# Side-chain replacements in a minibinder against a DUF3237 protein

The target was a DUF3237 domain-containing protein from a Planctomycetaceae bacterium.

Target sequence: MTTEFRCTGWWEQTGCGRQPMKSLSLQILQTGILGSGQDMVGTFSLAGKLQPDGTVRILKQYHNRHHVLYVGMYDGEGTMSGLWEIGPDHGRWLIHFETMKGTTTSDIQEIIPA

Starting binder sequence: MKEENREKLSKFPKFLETLNIPSLEDHYMIDLIAFNQFKKEGDKDQTEFHRMKLKYIEDALKEKRAEEAARTGLGGKKNQ

Here is the predicted structure of the unmutated complex.
């Protein structure tokens, strides 16, 4: 069973509009979330956890740069979204799992045990 | 300027001290985008807020670059 999903996503900050995350993929494991992508700032890695109650916390580490904490909720239908923070700045984010051959959005909850 | 933004500005220099040069450059790029957008919209409060953030980032960059020069190249003065 594959645990890797191709994703779409964005983040936004006041005055900057929505900034897409590209080449975005997530791997969902029993121990958490791993992933990678890139955006206007640069290439990043993701490491986080999806709790049984749907809360999600993801550390977005820009390579050789700063990190951003993503906090939010999984809606049970293939979308995670919430708020990010870095220092005094904050904004909204969203990541959507694309349906891939052999996987579905329901597979995400089945991988993360209660 | 709104009180929330004034409070954010007062804390901004301390936050900038934690960033390396590439991260400061990233923050400059983002705040420049926001500054230009609010200037285009005529939002004077947001324009001034982001102008101040750009000023603080510039100052932080100058300081960090001077620190790096002192550590690594012994600057122009260390060519002697």
């Amino acid at each position: 069973m594959t645990t890797e999903f191709r994703c779409t996503g964005w983040w936004e900050q006041t005055g900057c509009g929505r900034q897409p995350m590209k080449s975005l993929s997530l791997q969902i494991l029993q121990t958490g979330i791993l992933g990678s992508g890139q955006d206007m700032v640069g290439t990043f890695s993701l490491a986080g956890k999806l709790q049984p109650d749907g809360t999600v916390r993801i550390l977005k580490q820009y390579h050789n740069r700063h990190h951003v904490l993503y906090v939010g909720m999984y809606d049970g239908e293939g979308t995670m979204s919430g708020l990010w923070e870095i220092g005094p700045d904050h904004g909204r984010w969203l990541i959507h799992f694309e349906t891939m051959k052999g996987t579905t959005t329901s597979d995400i909850q089945e991988i993360i045990p209660a | 300027m709104k009180e929330e933004n004034r409070e954010k500005l007062s804390k901004f220099p301390k936050f900038l001290e934690t960033l390396n040069i590439p991260s400061l450059e990233d923050h400059y790029m983002i705040d420049l985008i926001a500054f230009n957008q609010f200037k285009k919209e005529g939002d004077k409060d947001q324009t001034e807020f982001h102008r101040m953030k750009l000023k603080y980032i510039e100052d932080a960059l100058k300081e960090k670059r001077a620190e790096e020069a002192a550590r690594t190249g012994l600057g122009g003065k260390k060519n002697q």

All structures and effects described here came from computation, and none was measured in an experiment.

## 1. L19→E and D26→E

The first variant combined L19→E, at a binder loop residue that grazed target H66, with D26→E in helix 2. D26 had rested against target V41, R65 and H66 and formed a salt bridge with R65. Following these replacements, the binder was predicted to bind far less tightly, and the starting design remained the parent sequence.

No reliable binding pose emerged. Glutamate kept the charge, but its extra carbon may have misplaced the salt bridge. The new charge at position 19 could also have been responsible.

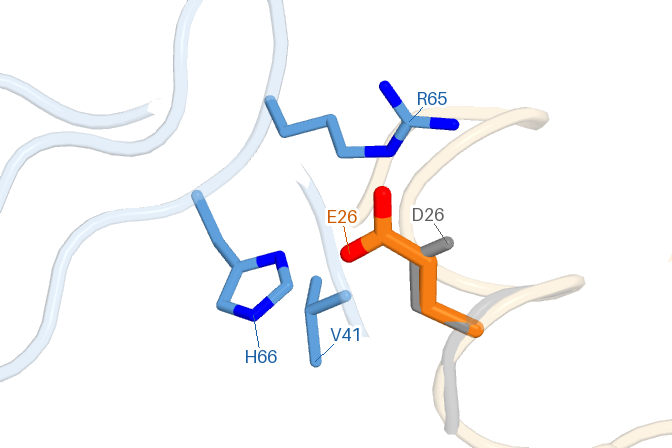
D26→E overlaid on the parent's pose near target V41, R65 and H66, with the old side chain gray, the new one orange and target residues blue. These views use one predicted model apiece and draw its polar contacts as dashes; only those that persist from model to model count as bonds in the text.

## 2. K8→R

K8→R changed a helix 1 lysine that only brushed target P88 and H90. Once the binder took on this replacement, its predicted engagement was enhanced, and the variant became the parent sequence.

R8 formed a salt bridge with target D89. Arginine's longer reach and broad charged group probably let it meet a carboxylate that lysine had missed.

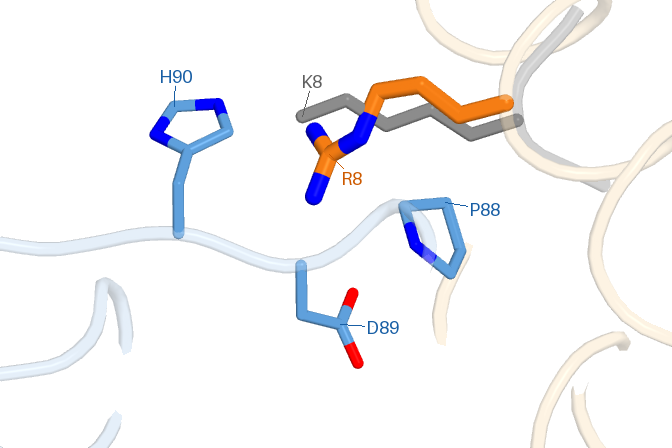
K8→R beside target P88, D89 and H90.

## 3. D26→L

D26→L replaced the aspartate that paired with target R65 and lay against V41 and H66. The model indicated a greatly weakened interface, and the parent sequence was kept.

The binder could not be placed with confidence. Leucine is branched like aspartate but uncharged, so it probably left R65 without a partner.

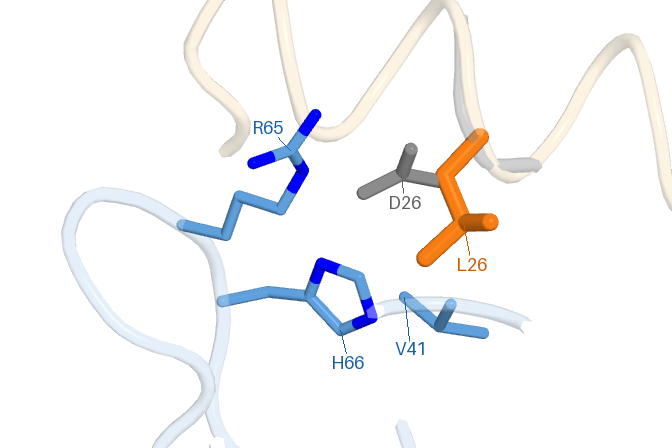
D26→L overlaid on the parent's pose near target V41, R65 and H66.

## 4. N20→D and P22→Q

N20→D altered a loop residue hydrogen-bonded to the backbone of target N64, while P22→Q altered a helix 2 residue resting on target R65. Relative to the parent sequence, the pair sharply lowered predicted affinity and was dropped.

The variant had no dependable pose. Aspartate lacks asparagine's hydrogen-bond donor, and glutamine lacks proline's rigid ring. Either loss could have mattered, and neither was tested alone.

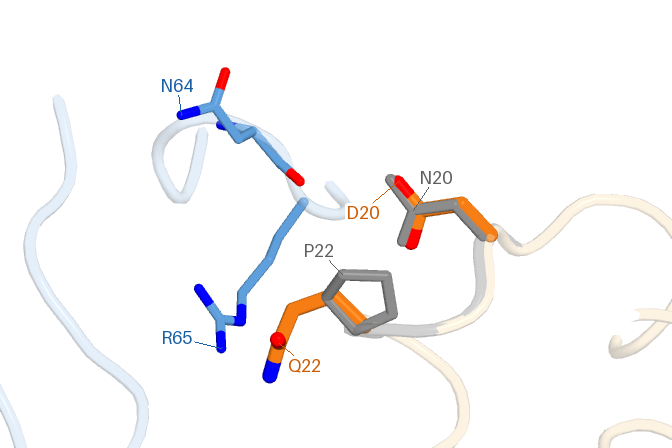
N20→D and P22→Q overlaid on the parent's pose near target N64 and R65.

## 5. A34→S

A34→S added a hydroxyl to a helix 2 residue that sat against target G15. The computed change in binding was a large decrease, so the parent sequence kept alanine.

S34 still touched G15 and gained a hydrogen bond to the backbone of target T14. These contacts did not explain the loss.

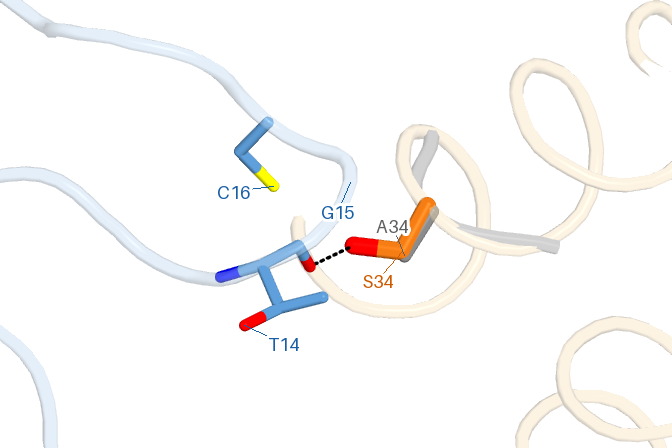
A34→S beside target T14, G15 and C16.

## 6. H27→F and I30→V

H27→F and I30→V both fell in helix 2. In the parent sequence, H27 leaned on target H66, and I30 lightly touched target W11, Q13, C16 and V41. Following these replacements, the binder was expected to bind more tightly, and both were carried forward.

F27 contacted target H66 and I86, while V30 grazed Q13, C16, M40 and V41. Binder R8 lost its salt bridge with target D89. A nonpolar ring plausibly suited I86, but the gain could not be assigned to either replacement alone.

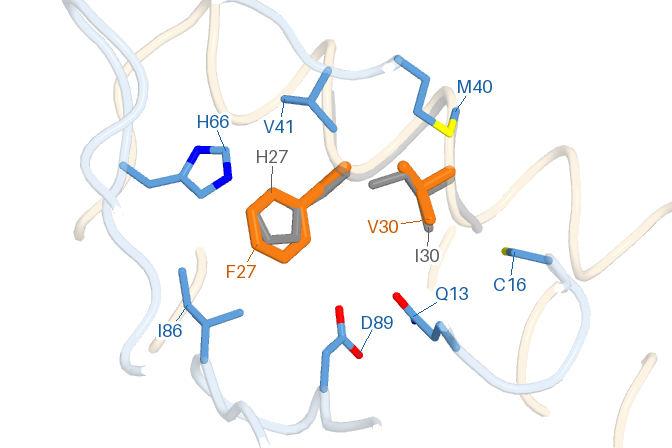
H27→F and I30→V among target Q13, C16, M40, V41, H66, I86 and D89.

## 7. F38→Y

F38→Y added a hydroxyl to the helix 2 ring lying on target T14 and G15. With tyrosine in place, the binder's predicted engagement was impaired, and F38 stayed.

Y38 touched the same two residues, so the contacts offered no clear cause. The hydroxyl may have been shielded from water without finding a partner.

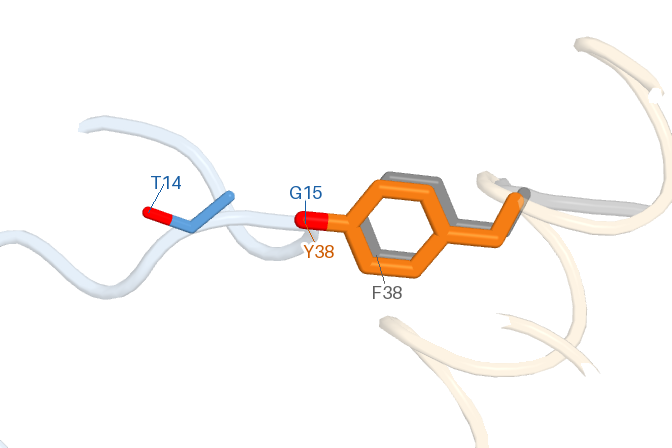
F38→Y beside target T14 and G15.

## 8. F27→A

F27→A removed the binder ring that contacted target H66 and I86. According to the model, this weakened the interface severely, and the parent sequence stood.

No convincing pose was found. A methyl group probably could not fill the space against those two residues, suggesting that the ring was an anchor.

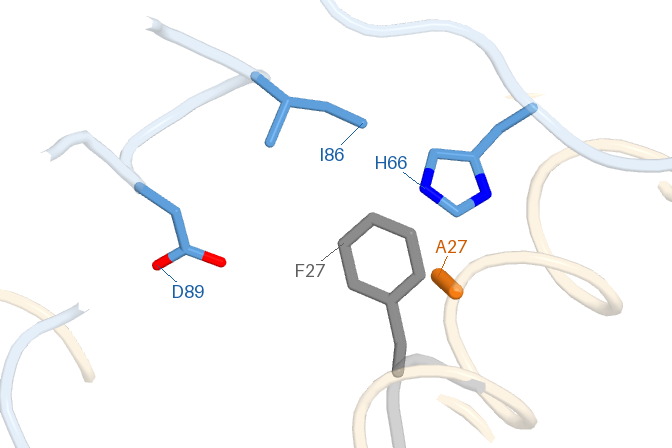
F27→A near target H66, I86 and D89.

## 9. A34→S

A34→S was tried again, now in a parent sequence containing F27 and V30, with alanine still resting on target G15. Against this baseline, it raised predicted affinity and was adopted.

S34 again touched G15 and hydrogen-bonded to the backbone of target T14. In helix 1, binder K11 gained contact with target P88, and binder F12 with target D89. The reversal from variant 5 suggested that the changes at positions 27 and 30 let the binder settle in a way that accommodated serine. A replacement's value depended on the sequence around it.

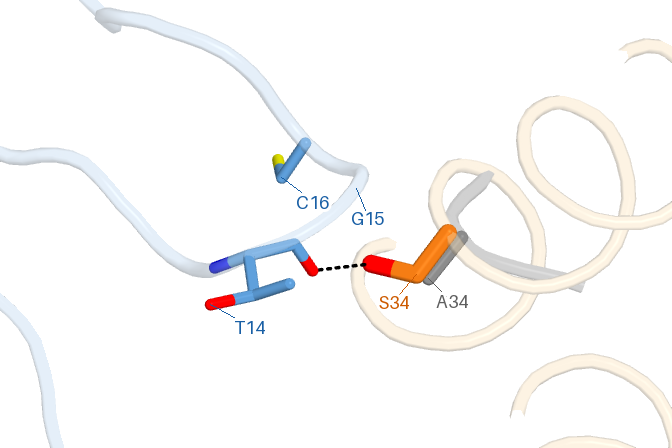
A34→S near target T14, G15 and C16.

## 10. F27→H and S34→D

F27→H restored histidine at the position contacting target H66 and I86, while S34→D replaced the serine engaging target T14 and G15. The predicted effect on binding was a steep decrease, and neither was kept.

The binder's placement became uncertain. Histidine may have suited I86 less well, and aspartate may have pushed a charge against the target's loop backbone, but the two effects were not separated.

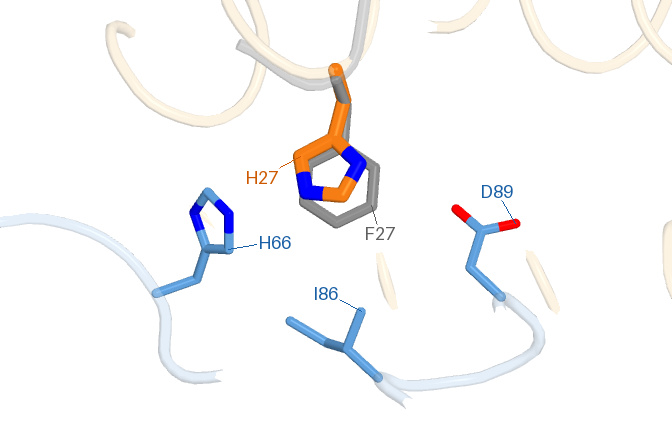
F27→H overlaid on the parent's pose near target H66, I86 and D89.

## 11. S23→N and F38→Q

This variant paired S23→N with F38→Q. In helix 2, S23 had nestled against target H66, hydrogen-bonding to its backbone and side chain, while F38 had covered target T14 and G15. After these replacements, the binder was predicted to hold the target much less tightly, so both were discarded.

There was no trustworthy pose to inspect. Asparagine may have been too long to reproduce serine's bonds, or glutamine too polar to substitute for the ring.

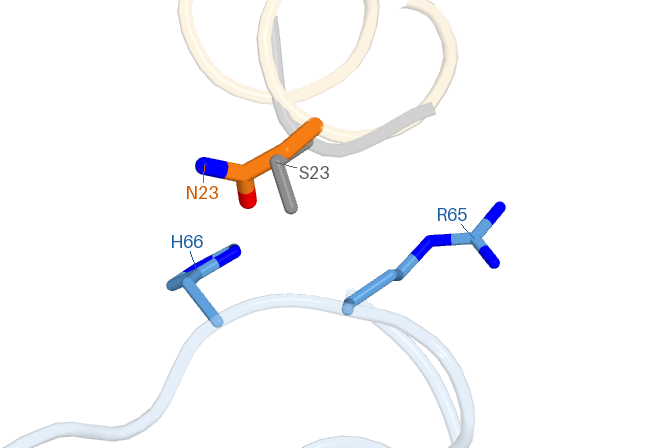
S23→N overlaid on the parent's pose near target R65 and H66.

## 12. F27→Y

F27→Y put a hydroxyl on the binder ring that met target H66 and I86. When the binder took on this replacement, its modelled engagement was badly impaired, and F27 was retained.

Y27 kept the I86 contact and hydrogen-bonded to target D89, but no longer lay against H66. Binder D26 also lost its packing against H66, and binder M29 against target M40. Accommodating the hydroxyl may have shifted helix 2, costing more than the new bond returned.

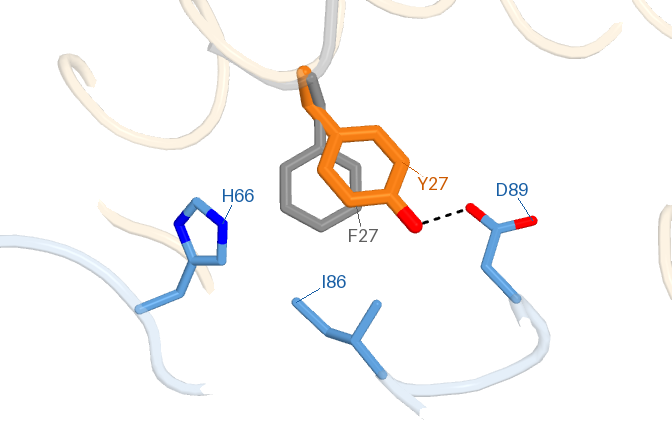
F27→Y beside target H66, I86 and D89.

## 13. M29→L

M29→L changed a helix 2 methionine that lay against target M40. The model pointed to a weaker interface, and the parent sequence was unchanged.

L29 still touched M40, so no lost partner accounted for the result. The shorter, branched leucine perhaps followed that surface less closely than a flexible chain did.

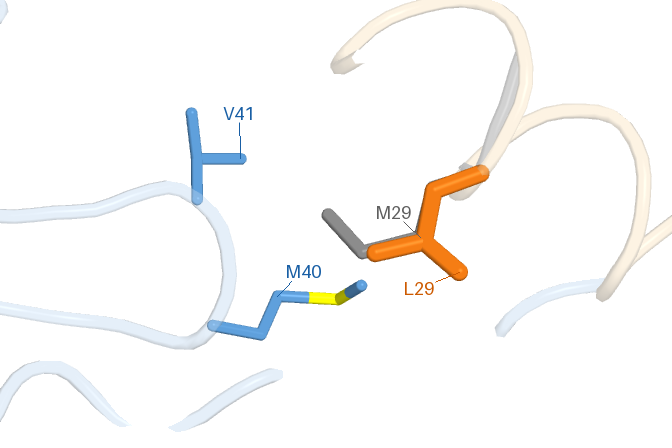
M29→L beside target M40 and V41.

## 14. S34→N

S34→N enlarged the binder residue that touched target G15 and bonded to the T14 backbone. Compared with the parent sequence, it greatly lowered computed affinity and was set aside.

N34 gave up both interactions and met target C16 instead. Binder I33 lost its own contact with C16, and binder K11 and F12 lost theirs with target P88 and D89, respectively. Asparagine was probably too large here, disturbing the fit as far away as helix 1.

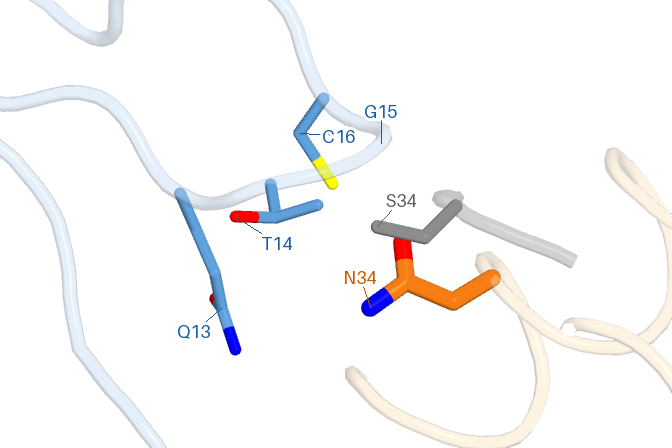
S34→N near target Q13, T14, G15 and C16.

## 15. M29→K

M29→K placed a charged side chain at the binder position resting on target M40. The calculated change in binding was an increase, and the variant became the parent sequence.

K29 stayed against M40 and added a hydrogen bond to its backbone. Lysine's unbranched carbon chain probably mimicked methionine as leucine could not, while its amino group supplied a donor.

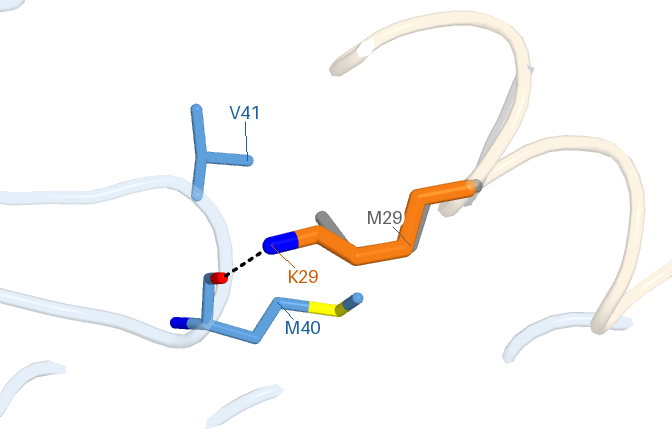
M29→K beside target M40 and V41.

## 16. F38→L

F38→L exchanged the binder ring on target T14 and G15 for a smaller nonpolar group. Following this replacement, the binder was predicted to bind about as tightly as the parent sequence, which was retained.

L38 kept both contacts. Elsewhere, binder S34 gained a hydrogen bond to target Q13, and binder Q46 came against target T14. Nonpolar character seemed to matter more here than aromaticity.

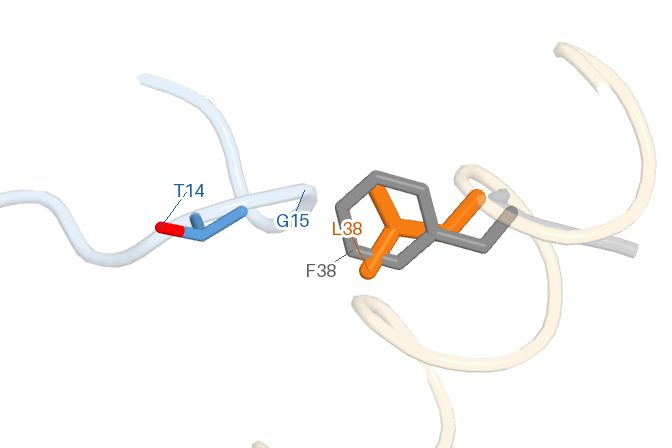
F38→L beside target T14 and G15.

## The resulting design and the target's preferences

The best design was variant 15, which carried K8→R, H27→F, M29→K, I30→V and A34→S. It was predicted to bind far better than the starting design, with a confidently modelled interface.

Final binder sequence: MKEENRERLSKFPKFLETLNIPSLEDFYKVDLISFNQFKKEGDKDQTEFHRMKLKYIEDALKEKRAEEAARTGLGGKKNQ

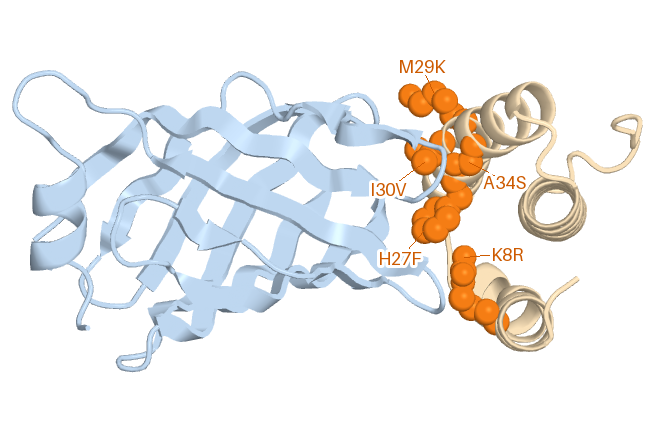
The final complex, with the target pale blue, the binder pale orange and side chains that differ from the start as orange spheres.

The predictions favored a binder whose helix 2 carried most of the interface. Around target R65 and H66, they preferred short polar side chains: D26 for the salt bridge and S23 for hydrogen bonds, supported by binder N20 and P22. Of these, only D26 was tested alone. Against target H66 and I86, they preferred phenylalanine at binder position 27 over alanine or tyrosine.

Near target M40, they favored a long, flexible side chain at position 29, best of all lysine with its backbone hydrogen bond. In the final model, nonpolar binder V30 and I33 also met M40 and reached target W11 and C16, respectively. The target's T14–G15 loop suited a small residue at position 34, with serine helping only once F27 and V30 were present, and phenylalanine or leucine at position 38.

Outside helix 2, binder K11, F12 and F15 covered target I86 through D89, and binder K53 formed a salt bridge with D89, though none of these was varied. Binder R8 helped when introduced, but its salt bridge did not persist.

The predictions argued against removing the charge at position 26, shrinking 27, putting leucine at 29, enlarging 34 beyond serine, or adding a hydroxyl to the ring at 27 or 38. They favored a new hydrogen bond only when the surrounding packing survived, and even then not always.